User: The target is a bacterial putative Se/S carrier protein-like domain-containing protein, and the binder is a nanobody. Numbering runs sequentially along each chain.

Target: MPEIIMPEDIKIDPQALELYLIFHSIHNVMLAEELLLDADIQVDMIPVPRELSSDCGMSLACRLSDLDKIRVNLGKVTFTSEVMIYRCKKGDAKCAGDFQLLLTV

Starting binder: EVQLVESGGGLVQPGGSLRLSCTASGMVSDNNLMGWYRQAPGNQRELAATITSFGSISYADSVKGRFTISRDKNTVYLQMNSLKPEDTAVYYCHLLDIVSTSDYYDYWGQGTQVTVSS

Predicted starting complex, target first:
């Protein structure tokens, strides 16, 4: 597949994950992932975006439309450090690395 | 189309209090986030406080214990107590209206100046 990318036809997948959950320990990442999966929330474990900092190198990506469910479910436990929930502000085709902090846990 | 109407800024002495309010007029979905971001000269806009439509609240560390966010449906309030010169900034009301995963809208107020000075 060539990747001459046709600009007007390149679209972010409508189900693209736009929330990034940032943690300071891998234990908290795994705990949060379990909570979200148990609640049937779509979640992917991905490397922390380079524009953000984290002590553990891994983050969770989720759908923006699940924001409130995510906050409620993460609130069921006490994490050992603060969890930051960022929204990636998209550019034309991909997350352009412009993040907005929306919530903390 | 949604419009945000902000009020409540001004000049106060250190230790003083101010209350900001912001009302979203128009149709807003049941899944949304409202809050306040602030920007001092020369700095990036930063989160001060946010609240979801279900009432979940977040604060920046720098304001915890001093600021209180609350909301009544589509009106959000920020009570700012024990104000410090470092709180001087333009405060912007923000609404993120989340209709679906791929259908969401950002609205920003015009900003209200808060100045804390002796």
């Amino acid at each position: 597949m060539p990747e001459i990318i046709m600009p007007e036809d390149i679209k972010i997948d409508p189900q693209a994950l736009e929330l990034y959950l940032i943690f300071h320990s891998i234990h908290n990442v795994m705990l949060a992932e379990e909570l979200l999966l148990d609640a049937d929330i779509q979640v992917d474990m991905i490397p922390v975006p380079r524009e953000l900092s984290s002590d553990c190198g891994m983050s969770l990506a989720c759908r923006l439309s699940d924001l409130d469910k995510i906050r409620v479910n993460l609130g069921k436990v006490t994490f050992t450090s603060e969890v930051m929930i960022y929204r990636c502000k998209k550019g034309d085709a991909k997350c352009a690395g412009d993040f907005q902090l929306l919530l903390t846990v | 189309e949604v419009q945000l109407v902000e009020s409540g800024g001004g000049l106060v002495q250190p230790g003083g209090s101010l209350r900001l309010s912001c009302t979203a007029s128009g149709m807003v979905s049941d899944n949304n986030l409202m809050g306040w971001y602030r920007q001092a000269p020369g700095n990036q806009r930063e989160l001060a406080a946010t609240i979801t439509s279900f009432g979940s609240i977040s604060y920046a560390d720098s304001v915890k214990g001093r600021f209180t966010i609350s909301r009544d449906k589509n009106t959000v309030y920020l009570q700012m107590n024990s104000l410090k010169p470092e709180d001087t900034a333009v405060y912007y009301c923000h609404l993120l209206d989340i209709v679906s995963t791929s259908d969401y809208y950002d609205y920003w107020g015009q900003g209200t100046q808060v100045t804390v000075s002796s």

Expert: All structures and outcomes here are computed, and none has been checked by experiment.

User: Tell me plainly whether valine in place of the binder's Leu96, with valine in place of Ser100, helps or harms binding.

Expert: It harms predicted binding badly. Leu96, in CDR3, rests against the target's Leu64, Arg87 and Leu102, while Ser100 only grazes target Ser65. The mutant has no reliably modelled position on the target. Valine may be too short for that largely hydrophobic patch, though either swap could be responsible.

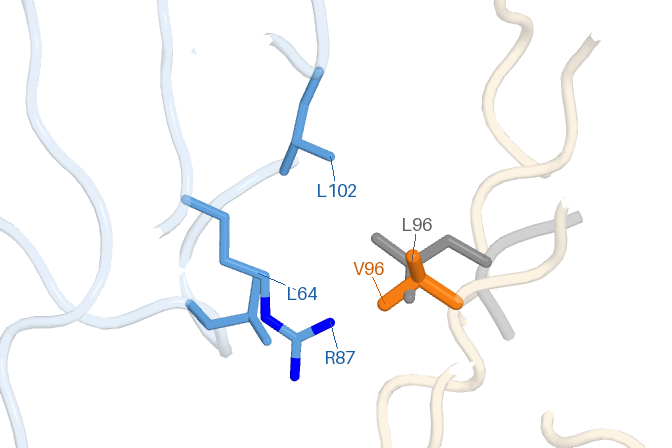
Valine in place of Leu96 near target Leu64, Arg87 and Leu102, with old side chains gray, new ones orange and target residues blue. These views use one predicted model apiece and draw its polar contacts as dashes; only those that persist from model to model count as bonds in the text.

User: With methionine in place of Asn31 and phenylalanine in place of Tyr59, how well does it bind?

Expert: Probably less well. In CDR1, Asn31's hydrogen bond to the target's Ser65 backbone gives way to methionine lying against target Asp68, plausibly a poor trade. Either ring at 59 just brushes target Thr104. The binder's Thr52 also loses its hydrogen bond to Asp68.

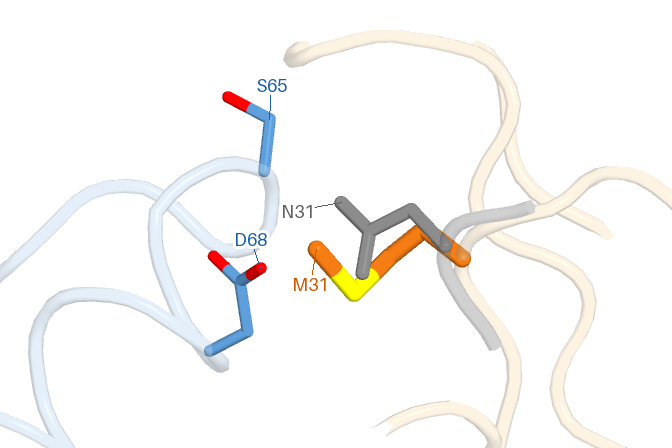
Methionine in place of Asn31, with target Ser65 and Asp68.

User: What happens to affinity with tyrosine in place of Asn31, alanine in place of Ser100 and isoleucine in place of Thr101?

Expert: Predicted affinity falls sharply. Tyr31 hydrogen-bonds to the target backbone at Ser65, Leu67 and Asp68, but Ala100 makes no lasting contact. Ile101 touches target Ile12, giving up threonine's contact with target Arg63 and hydrogen bond to Ser65. Tyrosine's new bonds apparently cannot offset the losses.

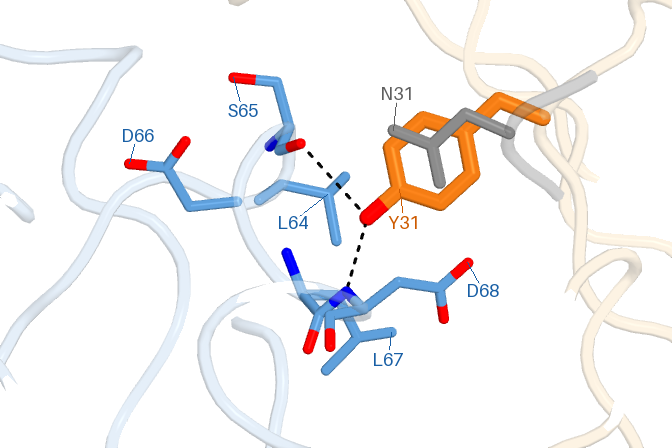
Tyrosine in place of Asn31, with target Leu64 through Asp68.

User: Does a mutant with tyrosine in place of Ser56 and serine in place of Asp106 bind more tightly?

Expert: Yes, it is predicted to, and it becomes the working design. In CDR2, Ser56 hardly reaches the target, whereas tyrosine lies against target Arg71 and Leu103 and hydrogen-bonds to the Thr104 backbone. Ser106 trades a salt bridge with target Arg87 for a hydrogen bond, and adds a backbone bond to target Glu8. The binder also shifts, losing the hydrogen bonds from its Asn31 and Thr52, so neither swap earns sole credit.

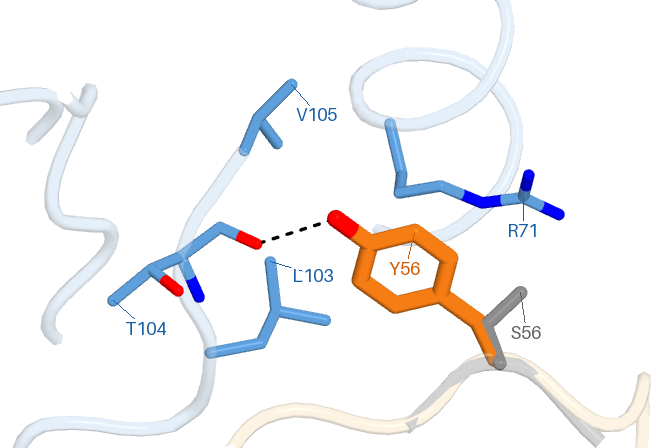
Tyrosine in place of Ser56 near target Arg71, Leu103 and Thr104, with the old binder laid onto the new pose.

User: Would glycine in place of Asp30, aspartate in place of Ser102 and aspartate in place of Tyr104 make the binder better?

Expert: Probably, yes, and all three carry forward into the working design. Position 30 has no lasting contact either way. Position 102 leaves target Pro14 and skims target Lys11 and Ile12. Asp104 gives up tyrosine's hydrogen bond to target Glu18 and sits near that like charge, but keeps touching target Leu64 and forms a salt bridge with Arg87. Restoring a charged partner for that arginine may explain the gain.

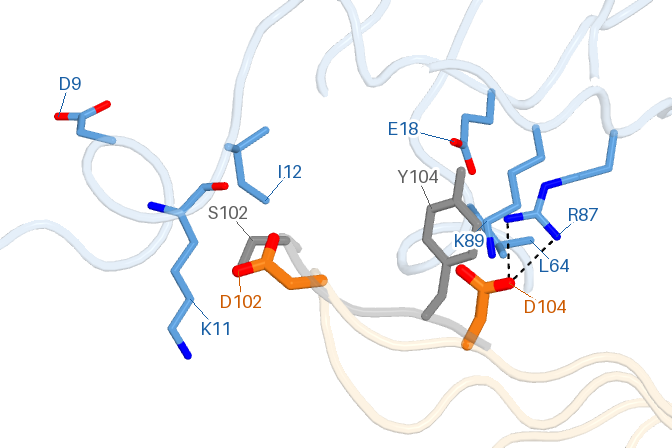
Aspartates in place of Tyr104 and Ser102, near target Lys11, Ile12, Glu18, Leu64 and Arg87.

User: What does phenylalanine in place of Leu33 do to affinity, alongside glycine in place of Ser100 and asparagine in place of Asp104?

Expert: The combination greatly reduces predicted affinity. Position 33 still meets target Leu102, and position 100 still grazes Ser65. Neutral Asn104 keeps the Leu64 contact and escapes repulsion from Glu18, but loses the Arg87 salt bridge, the likeliest cost among the three swaps.

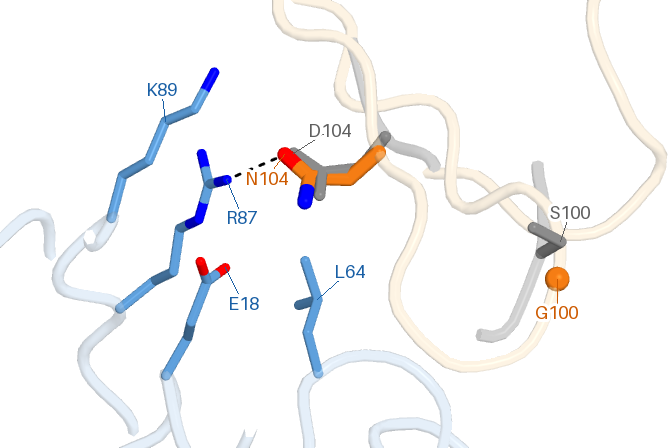
Asparagine in place of Asp104 and glycine in place of Ser100, with target Glu18, Leu64, Arg87 and Lys89.

User: Do methionine in place of Thr50, glutamine in place of Phe54 and tyrosine in place of Asp104 help or harm?

Expert: They do severe harm in the prediction. In the working design, Thr50 hydrogen-bonds to the target's Leu102 backbone, Phe54 leans on Asp68, and Asp104 pairs with Arg87. The mutant settles into no dependable arrangement, so the blame cannot be divided.

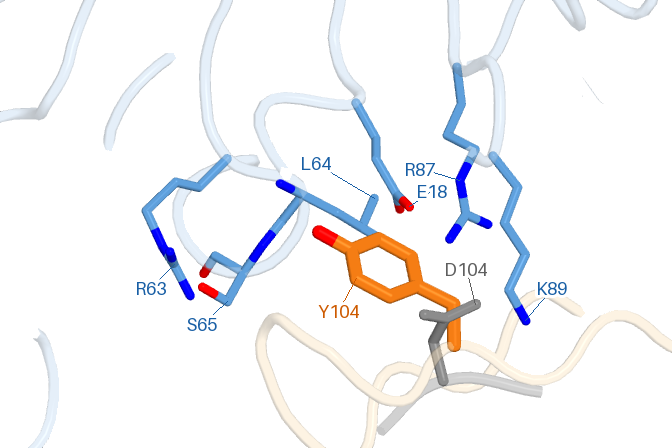
Tyrosine in place of Asp104 near target Glu18, Leu64 and Arg87, with the mutant laid onto the earlier design's pose.

User: With serine in place of Tyr56 and asparagine in place of Ser58, how well does it bind?

Expert: Probably far less well. Both original residues touch target Leu103 and hydrogen-bond to the Thr104 backbone. No trustworthy complex emerges for the mutant, perhaps because two neighboring holds on one target strand change together.

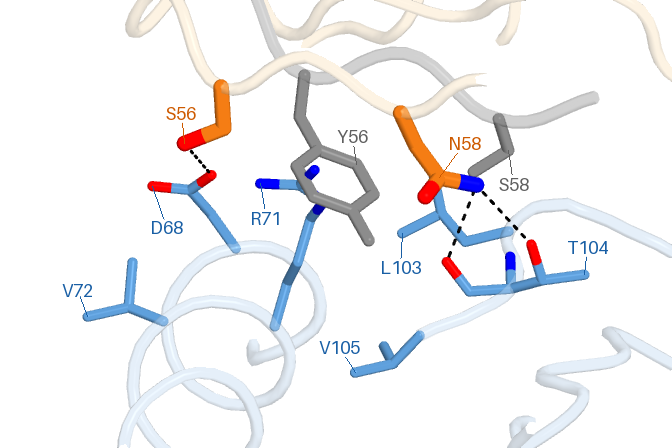
Asparagine in place of Ser58 and serine in place of Tyr56, near target Arg71, Leu103 and Thr104.

User: What happens to affinity with threonine in place of Tyr56 and tyrosine in place of Asp104?

Expert: Expected affinity drops steeply. Thr56 touches and hydrogen-bonds to target Arg71 but no longer reaches Leu103 or Thr104. Tyr104 meets target Ile12 and Leu64, with no salt bridge to Arg87. Both losses probably matter.

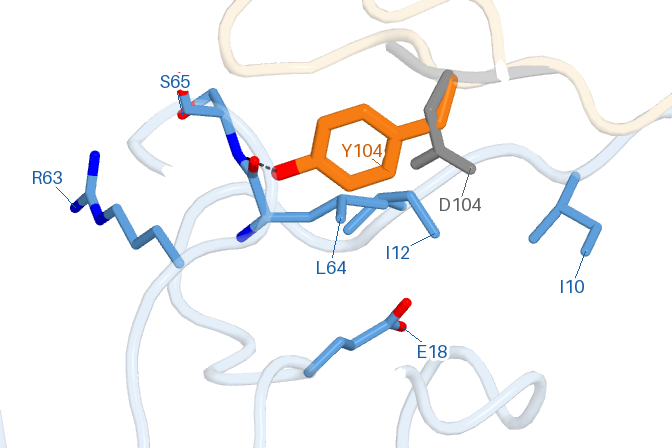
Tyrosine in place of Asp104 near target Ile12, Glu18 and Leu64, with the old binder laid onto the new pose.

User: Does the mutant with leucine in place of Phe54, isoleucine in place of Leu96 and threonine in place of Asp102 bind more tightly than the working design?

Expert: No, predicted binding is weaker. Leu54 keeps the Asp68 contact, and Thr102 drifts off the target. Ile96 holds target Leu64 but exchanges target Leu102 for Arg87, while the binder's Ile98 and Asp104 both lose Leu64. Branching close to the backbone may fit this patch poorly.

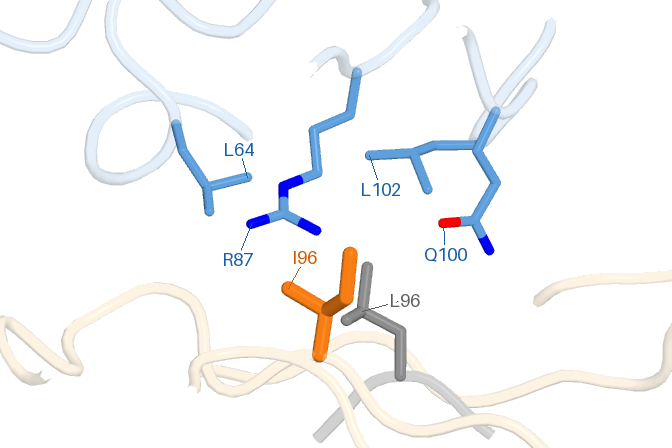
Isoleucine in place of Leu96, with target Leu64, Arg87, Gln100 and Leu102.

User: Would aspartate in place of Tyr56 and valine in place of Leu96 make it better?

Expert: Probably not; it looks much worse. Tyr56 spans target Arg71 and Leu103, Leu96 spans target Leu64 and Leu102, and the mutant has no convincing placement. Shortening both side chains plausibly strips away too much nonpolar contact.

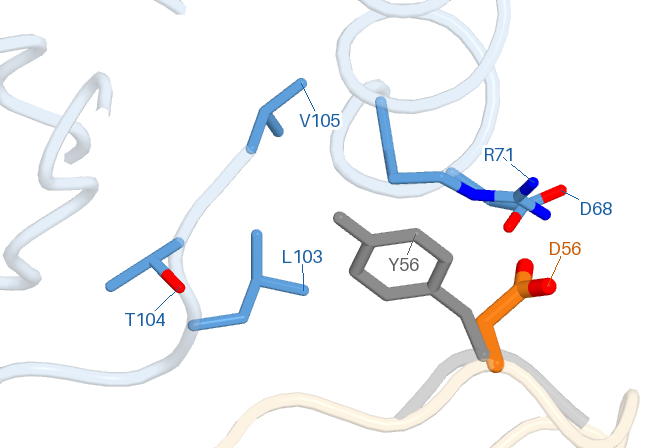
Aspartate in place of Tyr56 near target Arg71, Leu103 and Thr104, with the mutant laid onto the earlier design's pose.

User: What do serine in place of Phe54, glutamate in place of Thr101 and tyrosine in place of Asp104 do to affinity?

Expert: They reduce it, by prediction. Ser54 hydrogen-bonds to target Asp68 where the ring rested, and Glu101 leaves Ser65 for a salt bridge with target Arg63. Tyr104 regains its Glu18 hydrogen bond but forfeits the Arg87 salt bridge, which the new bonds seem unable to replace.

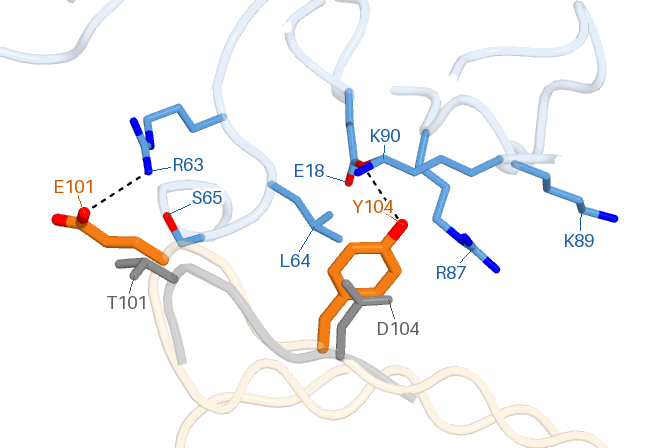
Tyrosine in place of Asp104 and glutamate in place of Thr101, near target Glu18, Arg63, Leu64 and Arg87.

User: Do serine in place of Phe54 and tyrosine in place of Asp103 help or harm?

Expert: Neither, really, in the prediction, so the working design stays. Ser54 replaces the ring's contact with hydrogen bonds to target Asp68 and Arg71, a reasonable match for charged side chains. The binder's position 103 has no stable contact before or after.

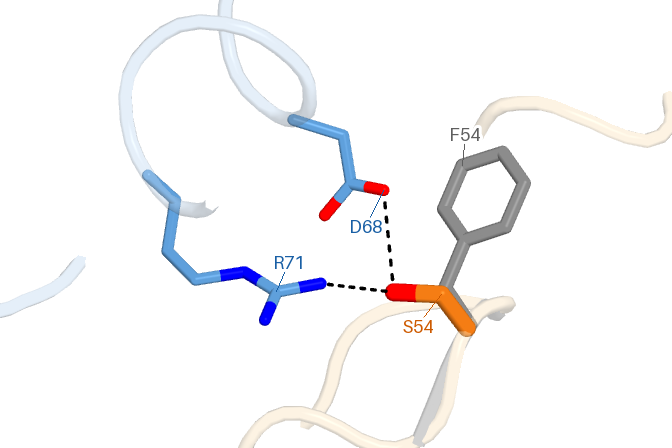
Serine in place of Phe54, with target Asp68 and Arg71.

User: With serine in place of Phe54, leucine in place of Tyr56 and aspartate in place of Thr101, how well does it bind?

Expert: Probably about as well as before, and the swaps are not kept. Leu56 touches target Arg71 and Val72 but loses Leu103 and Thr104. Ser54 hydrogen-bonds to Asp68, Asp101 pairs with Arg63 and bonds to Ser65, and the binder's Asn31 and Thr52 recover their hydrogen bonds. These gains may balance the missing tyrosine.

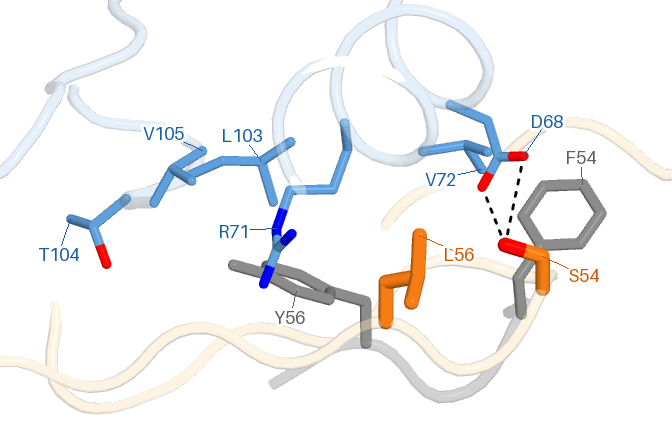
Leucine in place of Tyr56 and serine in place of Phe54, near target Asp68, Arg71, Val72 and Leu103.

User: What happens to affinity with asparagine in place of Ser58, histidine in place of Tyr59 and proline in place of Thr101?

Expert: Modelled affinity falls a long way. Asn58 still touches target Leu103, but bonds to the Thr104 side chain instead of its backbone. His59 loses a faint Thr104 contact, and Pro101 only skims Arg63 and Ser65. These modest changes don't fully explain the drop, though proline may strain CDR3.

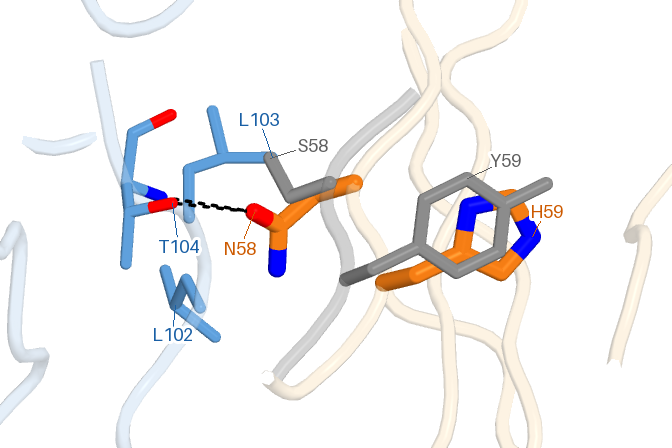
Asparagine in place of Ser58 and histidine in place of Tyr59, with target Leu102, Leu103 and Thr104.

User: Does aspartate in place of Asn31, with threonine in place of Ser100, give tighter binding?

Expert: No, binding is expected to be weaker. Both original residues merely brush target Ser65. Thr100 loses that touch, and Asp31 puts a negative charge near target Asp68, which probably repels it.

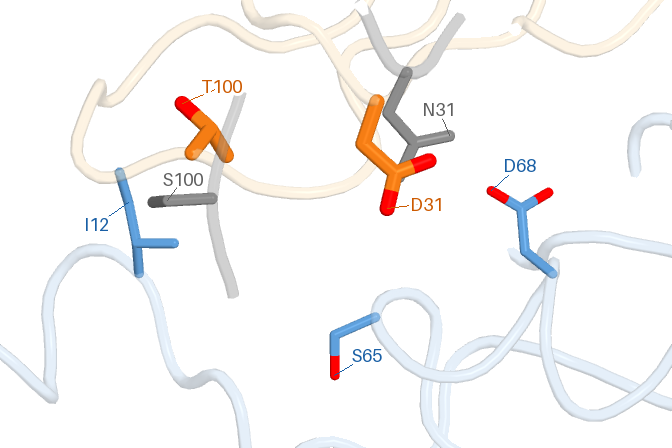
Aspartate in place of Asn31 and threonine in place of Ser100, with target Ile12, Ser65 and Asp68.

User: Which design comes out best, and what does this target want?

Expert: The best predicted binder is the working design with Gly30, Tyr56, Asp102, Asp104 and Ser106, and its interface is modelled with confidence.

Final binder: EVQLVESGGGLVQPGGSLRLSCTASGMVSGNNLMGWYRQAPGNQRELAATITSFGYISYADSVKGRFTISRDKNTVYLQMNSLKPEDTAVYYCHLLDIVSTDDDYSYWGQGTQVTVSS

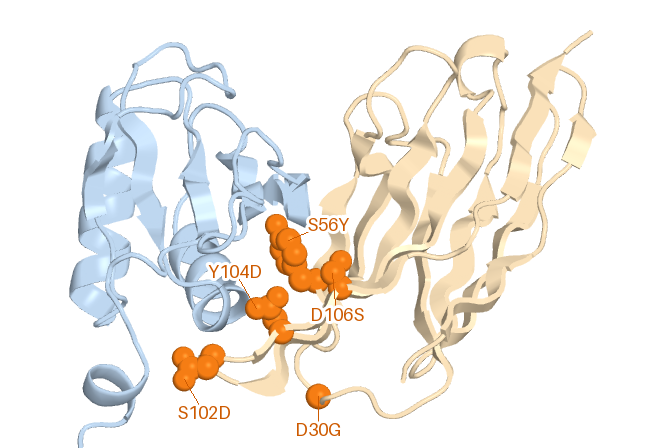
The final complex, with the target pale blue, the binder pale orange and side chains that differ from the start as orange spheres.

The predictions favor a grip along the target strand from Gln100 to Thr104. The binder's Tyr37, Thr50, Tyr56 and Ser58 hydrogen-bond to its backbone, while Leu33, Leu47 and Trp108 rest against the strand. Position 56 seems to want a sizable side chain against target Arg71, preferably tyrosine, though leucine holds level with accompanying swaps. Position 54 accepts either phenylalanine or serine.

In CDR3, they favor hydrophobic Leu96 and Ile98 around target Leu64, and a negative charge at 104 for target Arg87. They disfavor valine or isoleucine at 96, short polar residues at 56, asparagine at 58, neutral residues at 104, and methionine, tyrosine or aspartate at 31. Every swap is tested alongside others, so these preferences remain inferences.